# Exploring a minibinder's interface with a DUF4176 protein

The starting design was an 81-residue minibinder that laid its second and third helices, and the loop between them, across strands and loops of a DUF4176 domain-containing protein from Mesobacillus foraminis.

Target: MEKDQTLLPIGTVVSLNNLNQPMMIYGRMQTQNGAESIWDYVGCPYPLGFISKEYNVFFDHKQIEAVLFKGYESPQEQELSEALSSELARFRNKDV

Starting design: SYMTMEEVEAELDKIDEKFLAKMKERGFSKKKIKILSELYFGLREIMLWKHANPTGNDEPFKVEDGLEAVEYIIDLGERYV

In silico complex, binder last:
């Protein structure tokens, strides 16, 4: 994740590099199948939504080609997003 | 064992034929067939993309996943009469 970038909100729809199927972010700061690495996001297919884990994609912010729709930013979402971004920076040991 | 991308595409081509046959068997309208096909091919793109770009914890492509996608989309089409 870029130094000044806060995580995108839940409900954001993106296009990913080399994938013609839009994905909707429904999870952030996620591990995949018990792996030690943390992903910025997990998405499900848009507009179908969540089907099962076989059709979900784990990805980092740098893999986003475009933001097609930014999710709702309530005060609670903004607070959580800031906390998650801070925890990701600490976990990845990325400095300022 | 692990399939090549060519082998995965060949299996998906067979699954595509099953998908089309099921849609015609159901007698779905031309408009419904178009919409459901777009949705099915979106799931197909995800399966190909994940096979080409494994994360290390991703499972390899299985024919079961393709068949599940067909069943899911057909069931969706049946709900919208």
């Amino acid at each position: 994740m870029e130094k000044d970038q806060t995580l995108l909100p839940i409900g954001t729809v993106v296009s990913l590099n080399n994938l013609n199927q839009p994905m909707m972010i429904y999870g952030r700061m996620q591990t995949q199948n018990g792996a030690e690495s943390i992903w910025d996001y997990v998405g499900c297919p848009y507009p179908l939504g969540f089907i099962s884990k076989e059709y979900n994609v784990f990805f980092d912010h740098k893999q986003i080609e475009a933001v097609l729709f930014k999710g709702y930013e309530s005060p609670q979402e903004q607070e959580l997003s800031e906390a998650l971004s801070s925890e990701l920076a600490r976990f990845r040991n990325k400095d300022v | 064992s692990y399939m090549t991308m060519e082998e995965v595409e060949a299996e998906l081509d067979k699954i595509d034929e099953k998908f089309l046959a099921k849609m015609k068997e159901r007698g779905f309208s031309k408009k419904k067939i178009k919409i459901l096909s777009e949705l099915y091919f979106g799931l197909r793109e995800i399966m190909l993309w994940k096979h080409a770009n494994p994360t290390g914890n991703d499972e390899p492509f299985k024919v079961e996943d393709g068949l599940e996608a067909v069943e899911y989309i057909i069931d969706l089409g049946e709900r919208y009469v």

On helix 2, the binder's Leu39, Leu43 and Ile46 covered a largely nonpolar patch that included target Met23, Pro45, Pro47, Leu48, Ile51 and Tyr55. The loop reached target Gln32, Asn33 and Trp39, while helix 3 ran past target Glu54, Tyr55, Ile51 and Leu48.

All structures and binding changes here were computed, not measured. Each round made replacements in the running best, initially the starting design, and was judged against it.

## Round 1: G42D/L43I

On helix 2, Gly42 grazed target Gln21, and Leu43 nestled among target Pro45, Leu48, Ile51 and Tyr55. The predicted interaction suffered greatly with G42D/L43I, and the starting design stayed. No reliable binding arrangement emerged. Isoleucine's branching near the backbone may have fitted poorly, though the new aspartate could also have contributed.

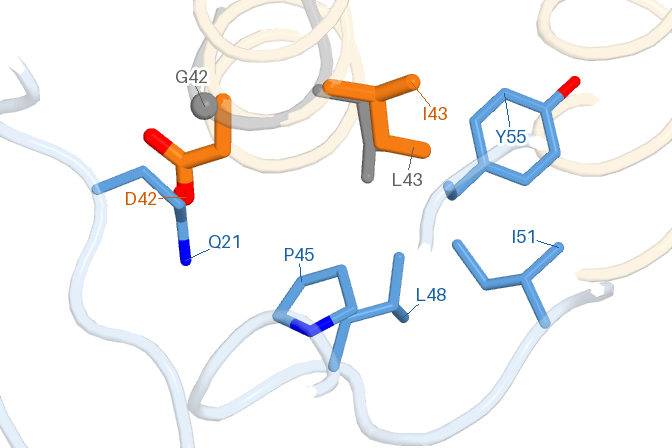
L43I and G42D near target Gln21, Pro45, Leu48, Ile51 and Tyr55, with old side chains gray, new ones orange and target residues blue. Dashes in these pictures mark polar contacts in a single prediction; only those that persist from model to model count as bonds in the text.

## Round 2: W49F/E68K

Trp49, on helix 2, touched target Leu19 and Val57 and hydrogen-bonded to the backbone of target Asn17. Glu68, on helix 3, sat near another negative charge, target Glu54. Versus the running best, W49F/E68K was predicted to be the stronger binder, and both replacements were carried forward.

Phe49 gave up the hydrogen bond but lay against target Asn18, Leu19 and Val57. Lys68 formed a salt bridge with target Glu54 and a hydrogen bond to target Ser52, while binder Lys50 lost its bond to the Glu54 backbone. Turning repulsion into attraction plausibly helped, although neither replacement was tested alone.

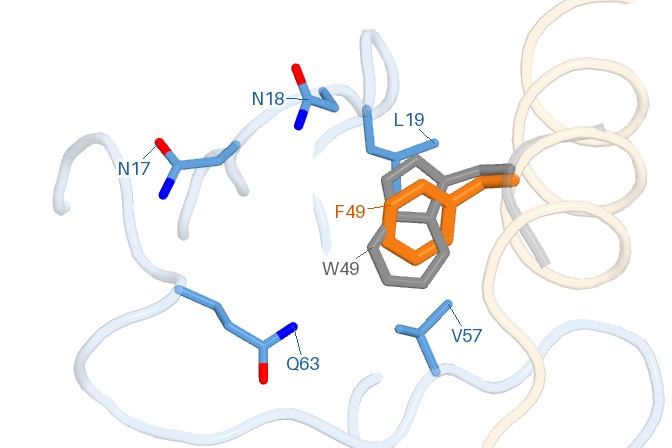
W49F beside target Asn17, Asn18, Leu19 and Val57.

## Round 3: L43K/G56K

Binder Leu43 occupied the nonpolar patch, while Gly56, in the loop, brushed target Gln32. Lysines at both positions sharply weakened predicted binding and were discarded. The variant could not be placed with confidence, perhaps because burying a charge at position 43 was too costly.

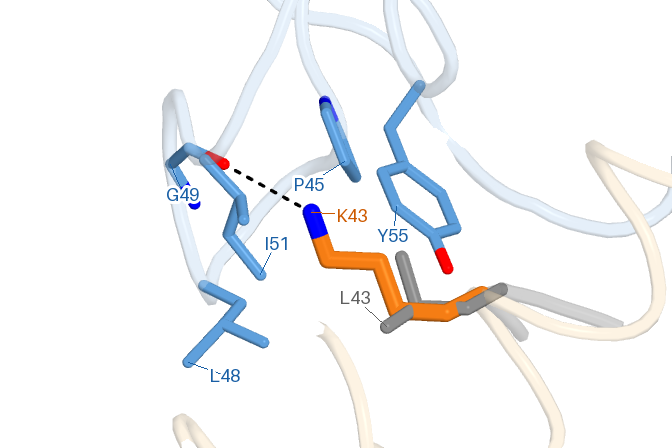
L43K among target Pro45, Leu48, Ile51 and Tyr55.

## Round 4: I35L/M47L

On helix 2, Ile35 had no consistent contact with the target, and Met47 leaned on target Tyr55. Predicted binding after I35L/M47L improved, making this the running best.

Leu35 still had no regular partner, Leu47 kept the tyrosine contact, and binder Lys50 gained a hydrogen bond to the backbone of target Lys53. Leucine favors helices more than isoleucine and is less flexible than methionine, so either replacement might have steadied this region.

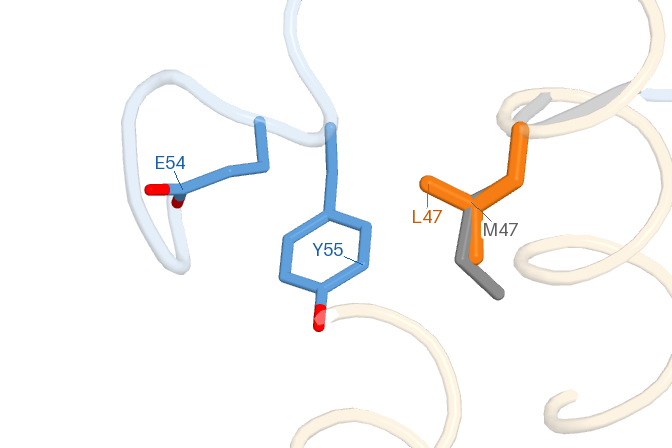
M47L beside target Glu54 and Tyr55.

## Round 5: I46E/K50Y

Binder Ile46 contacted target Gln21, Met23, Pro45 and Tyr55. One helical turn along, Lys50 bonded to the backbone of target Lys53 and Asn56 and lay against Glu54 and Val57. I46E/K50Y was computed to be highly unfavorable and was dropped. With no trustworthy complex to inspect, a buried charge and lost backbone bonds were both plausible causes.

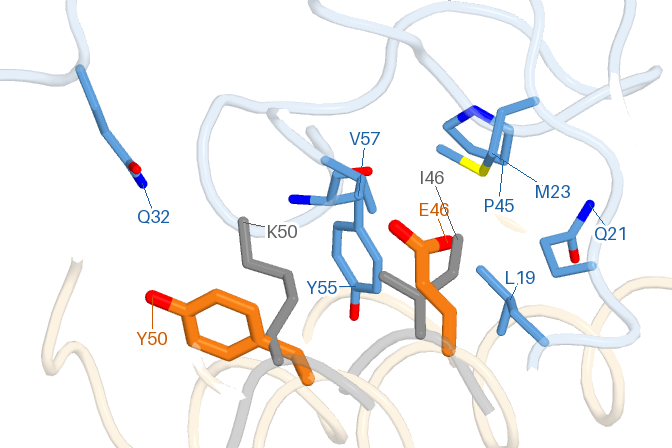
I46E and K50Y with target Gln21, Met23, Pro45, Tyr55 and Val57.

## Round 6: D65E/L76F

On helix 3, Asp65 touched the like-charged target Glu54 and bonded through its own backbone to target Tyr55. Leu76 just reached target Leu48. The modelled interaction suffered with D65E/L76F, so neither was kept.

Glu65 retained the same contacts, including the nearby negative charge, and Phe76 found no lasting partner. These small differences did not clearly explain the decline.

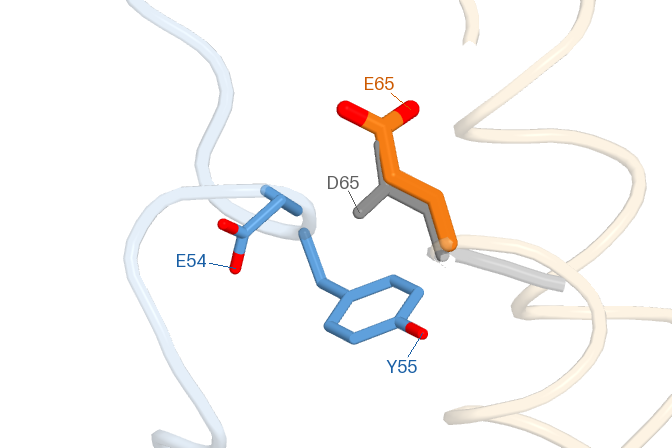
D65E next to target Glu54 and Tyr55.

## Round 7: I46F/Y72F

Binder Ile46 sat against target Gln21, Met23, Pro45 and Tyr55, and Tyr72, on helix 3, against target Ile51. Versus the running best, I46F/Y72F was expected to bind far more weakly and was set aside.

Phe46 traded target Pro45 for Leu19 and Val57, and Phe72 added target Leu48. Binder Glu45 gained a bond to the backbone of target Asn20, but binder Phe49 and Lys50 both lost Val57, and the bond to target Lys53 disappeared. The ring at 46 may have crowded out its neighbors.

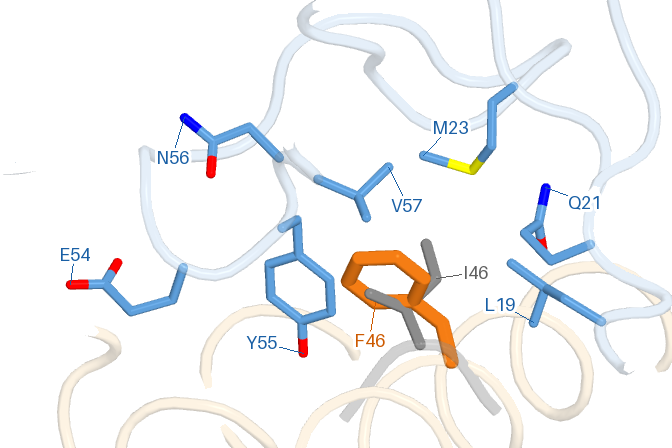
I46F among target Leu19, Gln21, Met23, Tyr55 and Val57.

## Round 8: L43R/G56S

Binder Leu43 met target Pro45, Leu48, Ile51 and Tyr55, while binder Gly56 skimmed target Gln32. L43R/G56S greatly weakened computed binding, and the running best stood.

Arg43 no longer reached Pro45, and Ser56 made no persistent contact. Binder Tyr72 picked up target Leu48, but binder Phe49 lost target Val57, and binder Ala69 lost its backbone bond to target Tyr55. A long, charged side chain probably suited this patch poorly.

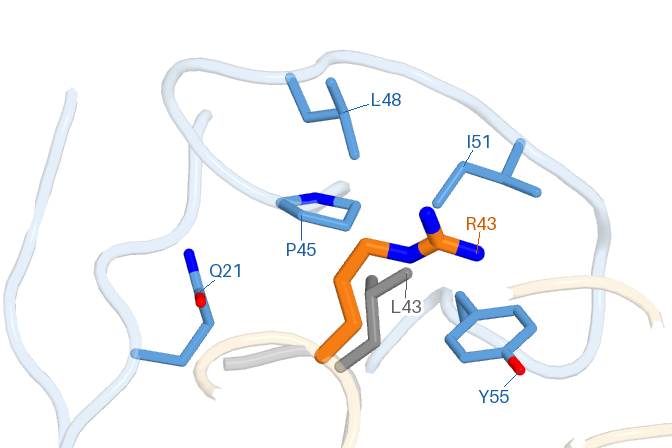
L43R with target Pro45, Leu48, Ile51 and Tyr55.

## Round 9: E45D/K50E

On helix 2, Glu45 lightly touched target Leu19, and Lys50 bonded to the backbone of target Lys53 and Asn56. Predicted binding after E45D/K50E was reduced, and the pair was dropped.

Asp45 remained peripheral, while Glu50 lost the bonds and only brushed target Asn56 and Val57. Lysine can donate hydrogen bonds to backbone carbonyls and glutamate normally cannot, which likely contributed.

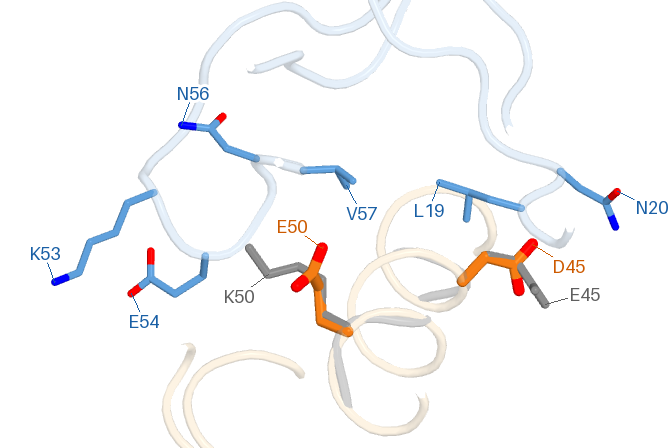
K50E and E45D near target Leu19, Asn20, Lys53, Glu54, Asn56 and Val57.

## Round 10: D58E/K68N

In the binder's loop, Asp58 hydrogen-bonded to target Gln32, while Lys68 on helix 3 paired with target Glu54. D58E/K68N had essentially no predicted effect, so the running best remained.

Both interactions vanished, as did the contact of binder Thr55 with target Trp39. Binder Asn57 gained a bond to the backbone of target Phe58, possibly compensating. Alternatively, avoiding a negative charge at 68 may have mattered more than forming a salt bridge.

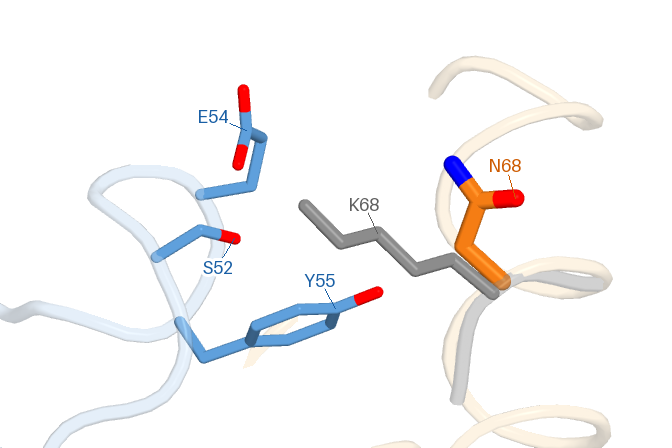
K68N beside target Ser52, Glu54 and Tyr55.

## Round 11: I46K/D58L

Binder Ile46 covered the patch around target Met23 and Pro45, and binder Asp58 bonded to target Gln32. The predicted interaction suffered heavily with I46K/D58L, which was discarded. No dependable placement was found. Both charge signs at 46 had now accompanied large losses, suggesting a need for nonpolar character, though each came with another replacement.

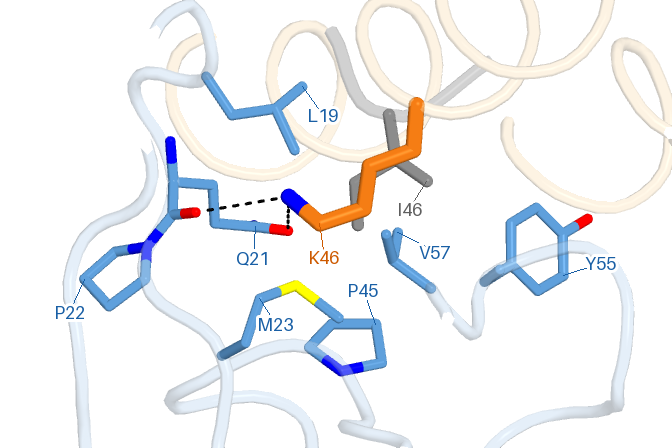
I46K among target Gln21, Met23, Pro45 and Tyr55.

## Round 12: L39V/D65G

Binder Leu39 rested on target Pro47 and Leu48, and binder Asp65 adjoined target Glu54 and Tyr55. Versus the running best, L39V/D65G was predicted to be much the weaker binder and was not kept.

Val39 fell short of Pro47, and Gly65 kept only its backbone bond to Tyr55. On helix 3, Lys68 and Tyr72 gained contacts, but Ala69 lost its bond to target Tyr55 and Ile73 lost target Leu48. A shorter reach and a helix-loosening glycine may have outweighed any relief from repulsion.

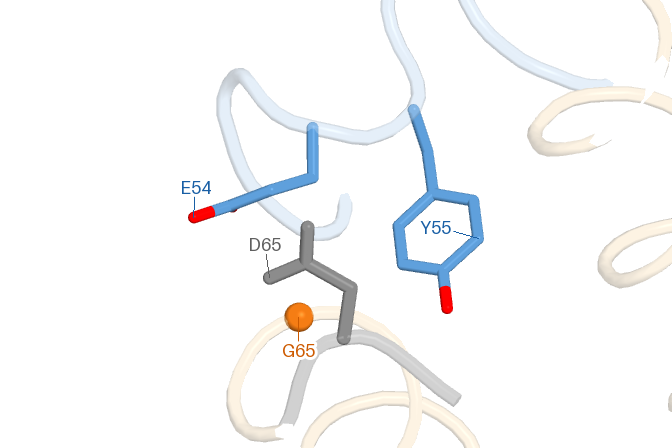
D65G next to target Glu54 and Tyr55.

## Round 13: G42D/F49L

Binder Gly42 lay at the edge of target Gln21, and binder Phe49 covered target Asn18, Leu19 and Val57. G42D/F49L weakened modelled binding and was left behind.

Asp42 settled against Gln21, and binder Glu45 engaged target Leu19 and Asn20. However, Leu49 made only glancing contacts, binder Ile46 lost target Met23 and Pro45, and the bond to target Lys53 broke. Leucine probably could not replace the ring's broad face. Since G42D still allowed a complex here, suspicion for round 1 leaned toward L43I.

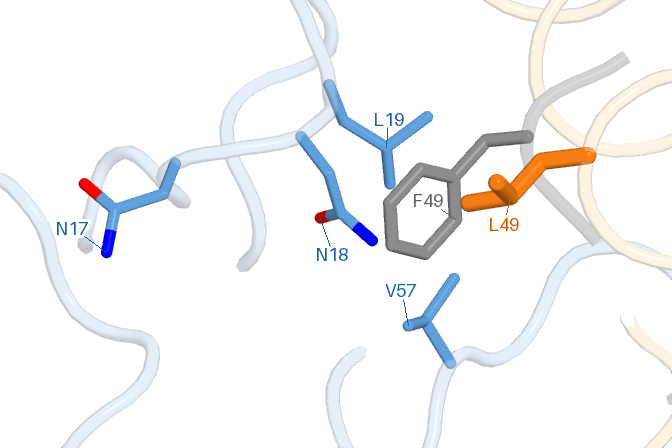
F49L beside target Asn17, Asn18, Leu19 and Val57.

## Round 14: F49Y/T55S

Binder Phe49 faced target Asn18, Leu19 and Val57. In the loop, Thr55 bonded to target Gln32 and touched target Trp39. Predicted binding after F49Y/T55S was about unchanged, and the running best was retained.

Tyr49 preserved the ring's contacts and Ser55 kept Trp39, although its Gln32 bond was gone and binder Lys50 lost Val57. An extra hydroxyl at 49 appeared tolerable with the ring in place.

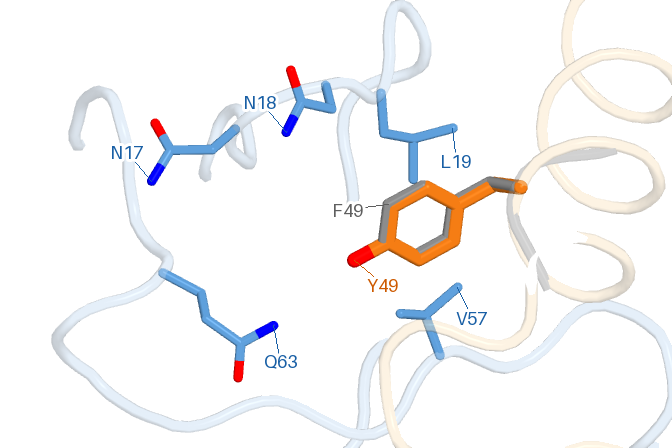
F49Y with target Asn17, Asn18, Leu19 and Val57.

## Round 15: E45A/F49S

Binder Glu45 only skirted target Leu19, which binder Phe49 covered along with Asn18 and Val57. E45A/F49S was computed to be strongly unfavorable and was rejected.

Ala45 stayed marginal, and Ser49 scarcely reached Asn18 and Leu19, although binder Ile46 picked up Val57. Losing the aromatic surface was the likelier cause, consistent with the leucine and tyrosine variants.

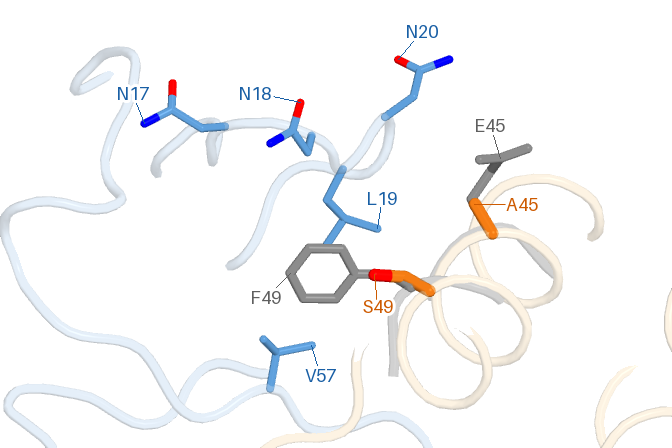
F49S and E45A near target Asn18, Leu19, Asn20 and Val57.

## Round 16: T55S/A69M

Binder Thr55 contacted target Gln32 and Trp39. Ala69, on helix 3, sat against target Tyr55 and bonded to it through its own backbone. The predicted interaction suffered with T55S/A69M, and neither advanced.

Ser55 made only faint contacts, while Met69 kept both interactions. Because T55S had been part of a neutral pair, methionine's bulk was the likelier problem, though the contacts did not show why.

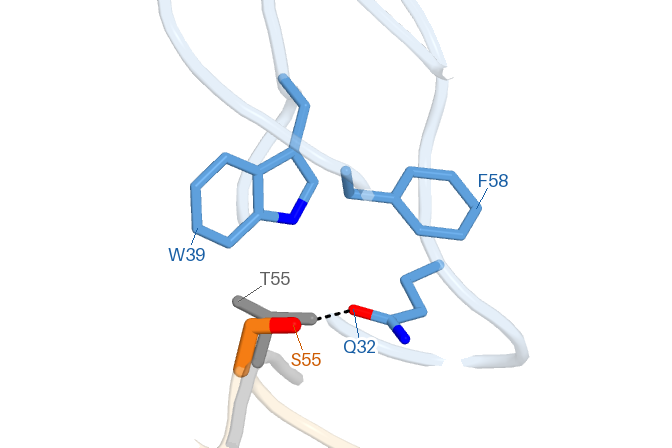
T55S beside target Gln32, Trp39 and Phe58.

## Round 17: L39I/N57H

Binder Leu39 spanned target Pro47 and Leu48, and Asn57, in the loop, hydrogen-bonded with target Asn33. Versus the running best, L39I/N57H was expected to bind far more weakly and was dropped.

His57 kept its own backbone bond to Asn33 but lost the bond to that residue's backbone, leaning instead on target Gln32 and Ala35. Ile39 lost Pro47, and binder Ala69 and Ile73 lost the same interactions as in round 12. That repetition suggested leucine's shape at 39 helped seat helix 3.

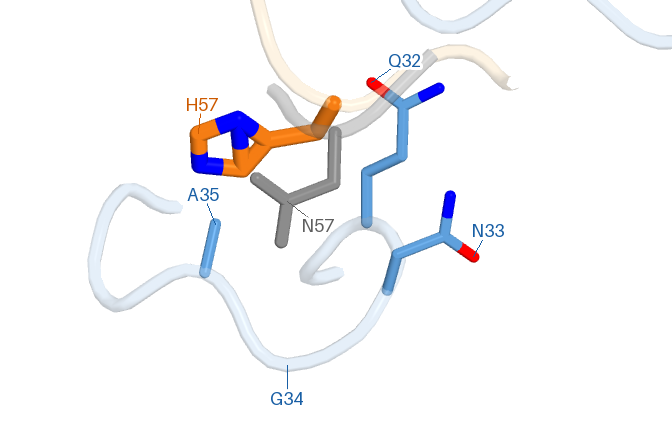
N57H with target Gln32, Asn33, Gly34 and Ala35.

## Round 18: L43F/Y72H

Binder Leu43 and Tyr72 shared target Ile51, with Leu43 also touching target Pro45, Leu48 and Tyr55. L43F/Y72H markedly weakened predicted binding, leaving the running best in place.

Both new residues kept their partners, but binder Leu39 and Ile73 lost target Leu48. The larger side chain at 43 may have wedged the surfaces apart, and the more polar histidine could have added to the cost.

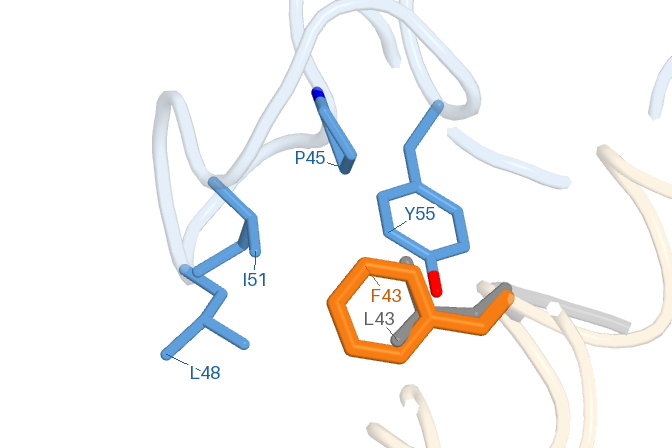
L43F among target Pro45, Leu48, Ile51 and Tyr55.

## The final design

The overall best carried I35L/M47L/W49F/E68K, from rounds 2 and 4. It was predicted to bind far better than the starting design, with a confidently modelled interface.

Final design: SYMTMEEVEAELDKIDEKFLAKMKERGFSKKKIKLLSELYFGLREILLFKHANPTGNDEPFKVEDGLKAVEYIIDLGERYV

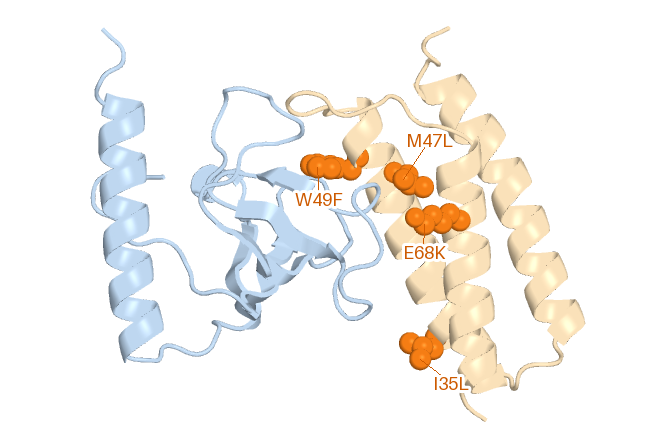
The final complex, with the target pale blue, the binder pale orange and side chains that differ from the start as orange spheres.

## What this target wants from a binder

Because replacements came in pairs, preferences at single positions remain inferences. The predictions favored a closely fitted aliphatic core of Leu39, Leu43 and Ile46 over the target's nonpolar patch. Every pair that altered one of them fared far worse, whether it introduced charge, a ring or different branching. Beside this core, the predictions favored phenylalanine or tyrosine at binder position 49, against target Leu19 and Val57, and lysine at 50 to bond with the target's backbone. Leucines at 35 and 47 were favored together.

On helix 3, the predictions favored keeping Asp65, a small Ala69 against target Tyr55, and Tyr72 and Ile73 over target Ile51 and Leu48, although position 73 was never varied. Lysine or neutral asparagine suited position 68. The loop appeared to tolerate conservative replacements at 55 and 58. The changes to avoid, by these predictions, were reshaping or charging the core, removing the ring at 49, adding bulk at 69, and placing acidic side chains at 50 or 68, near target Glu54.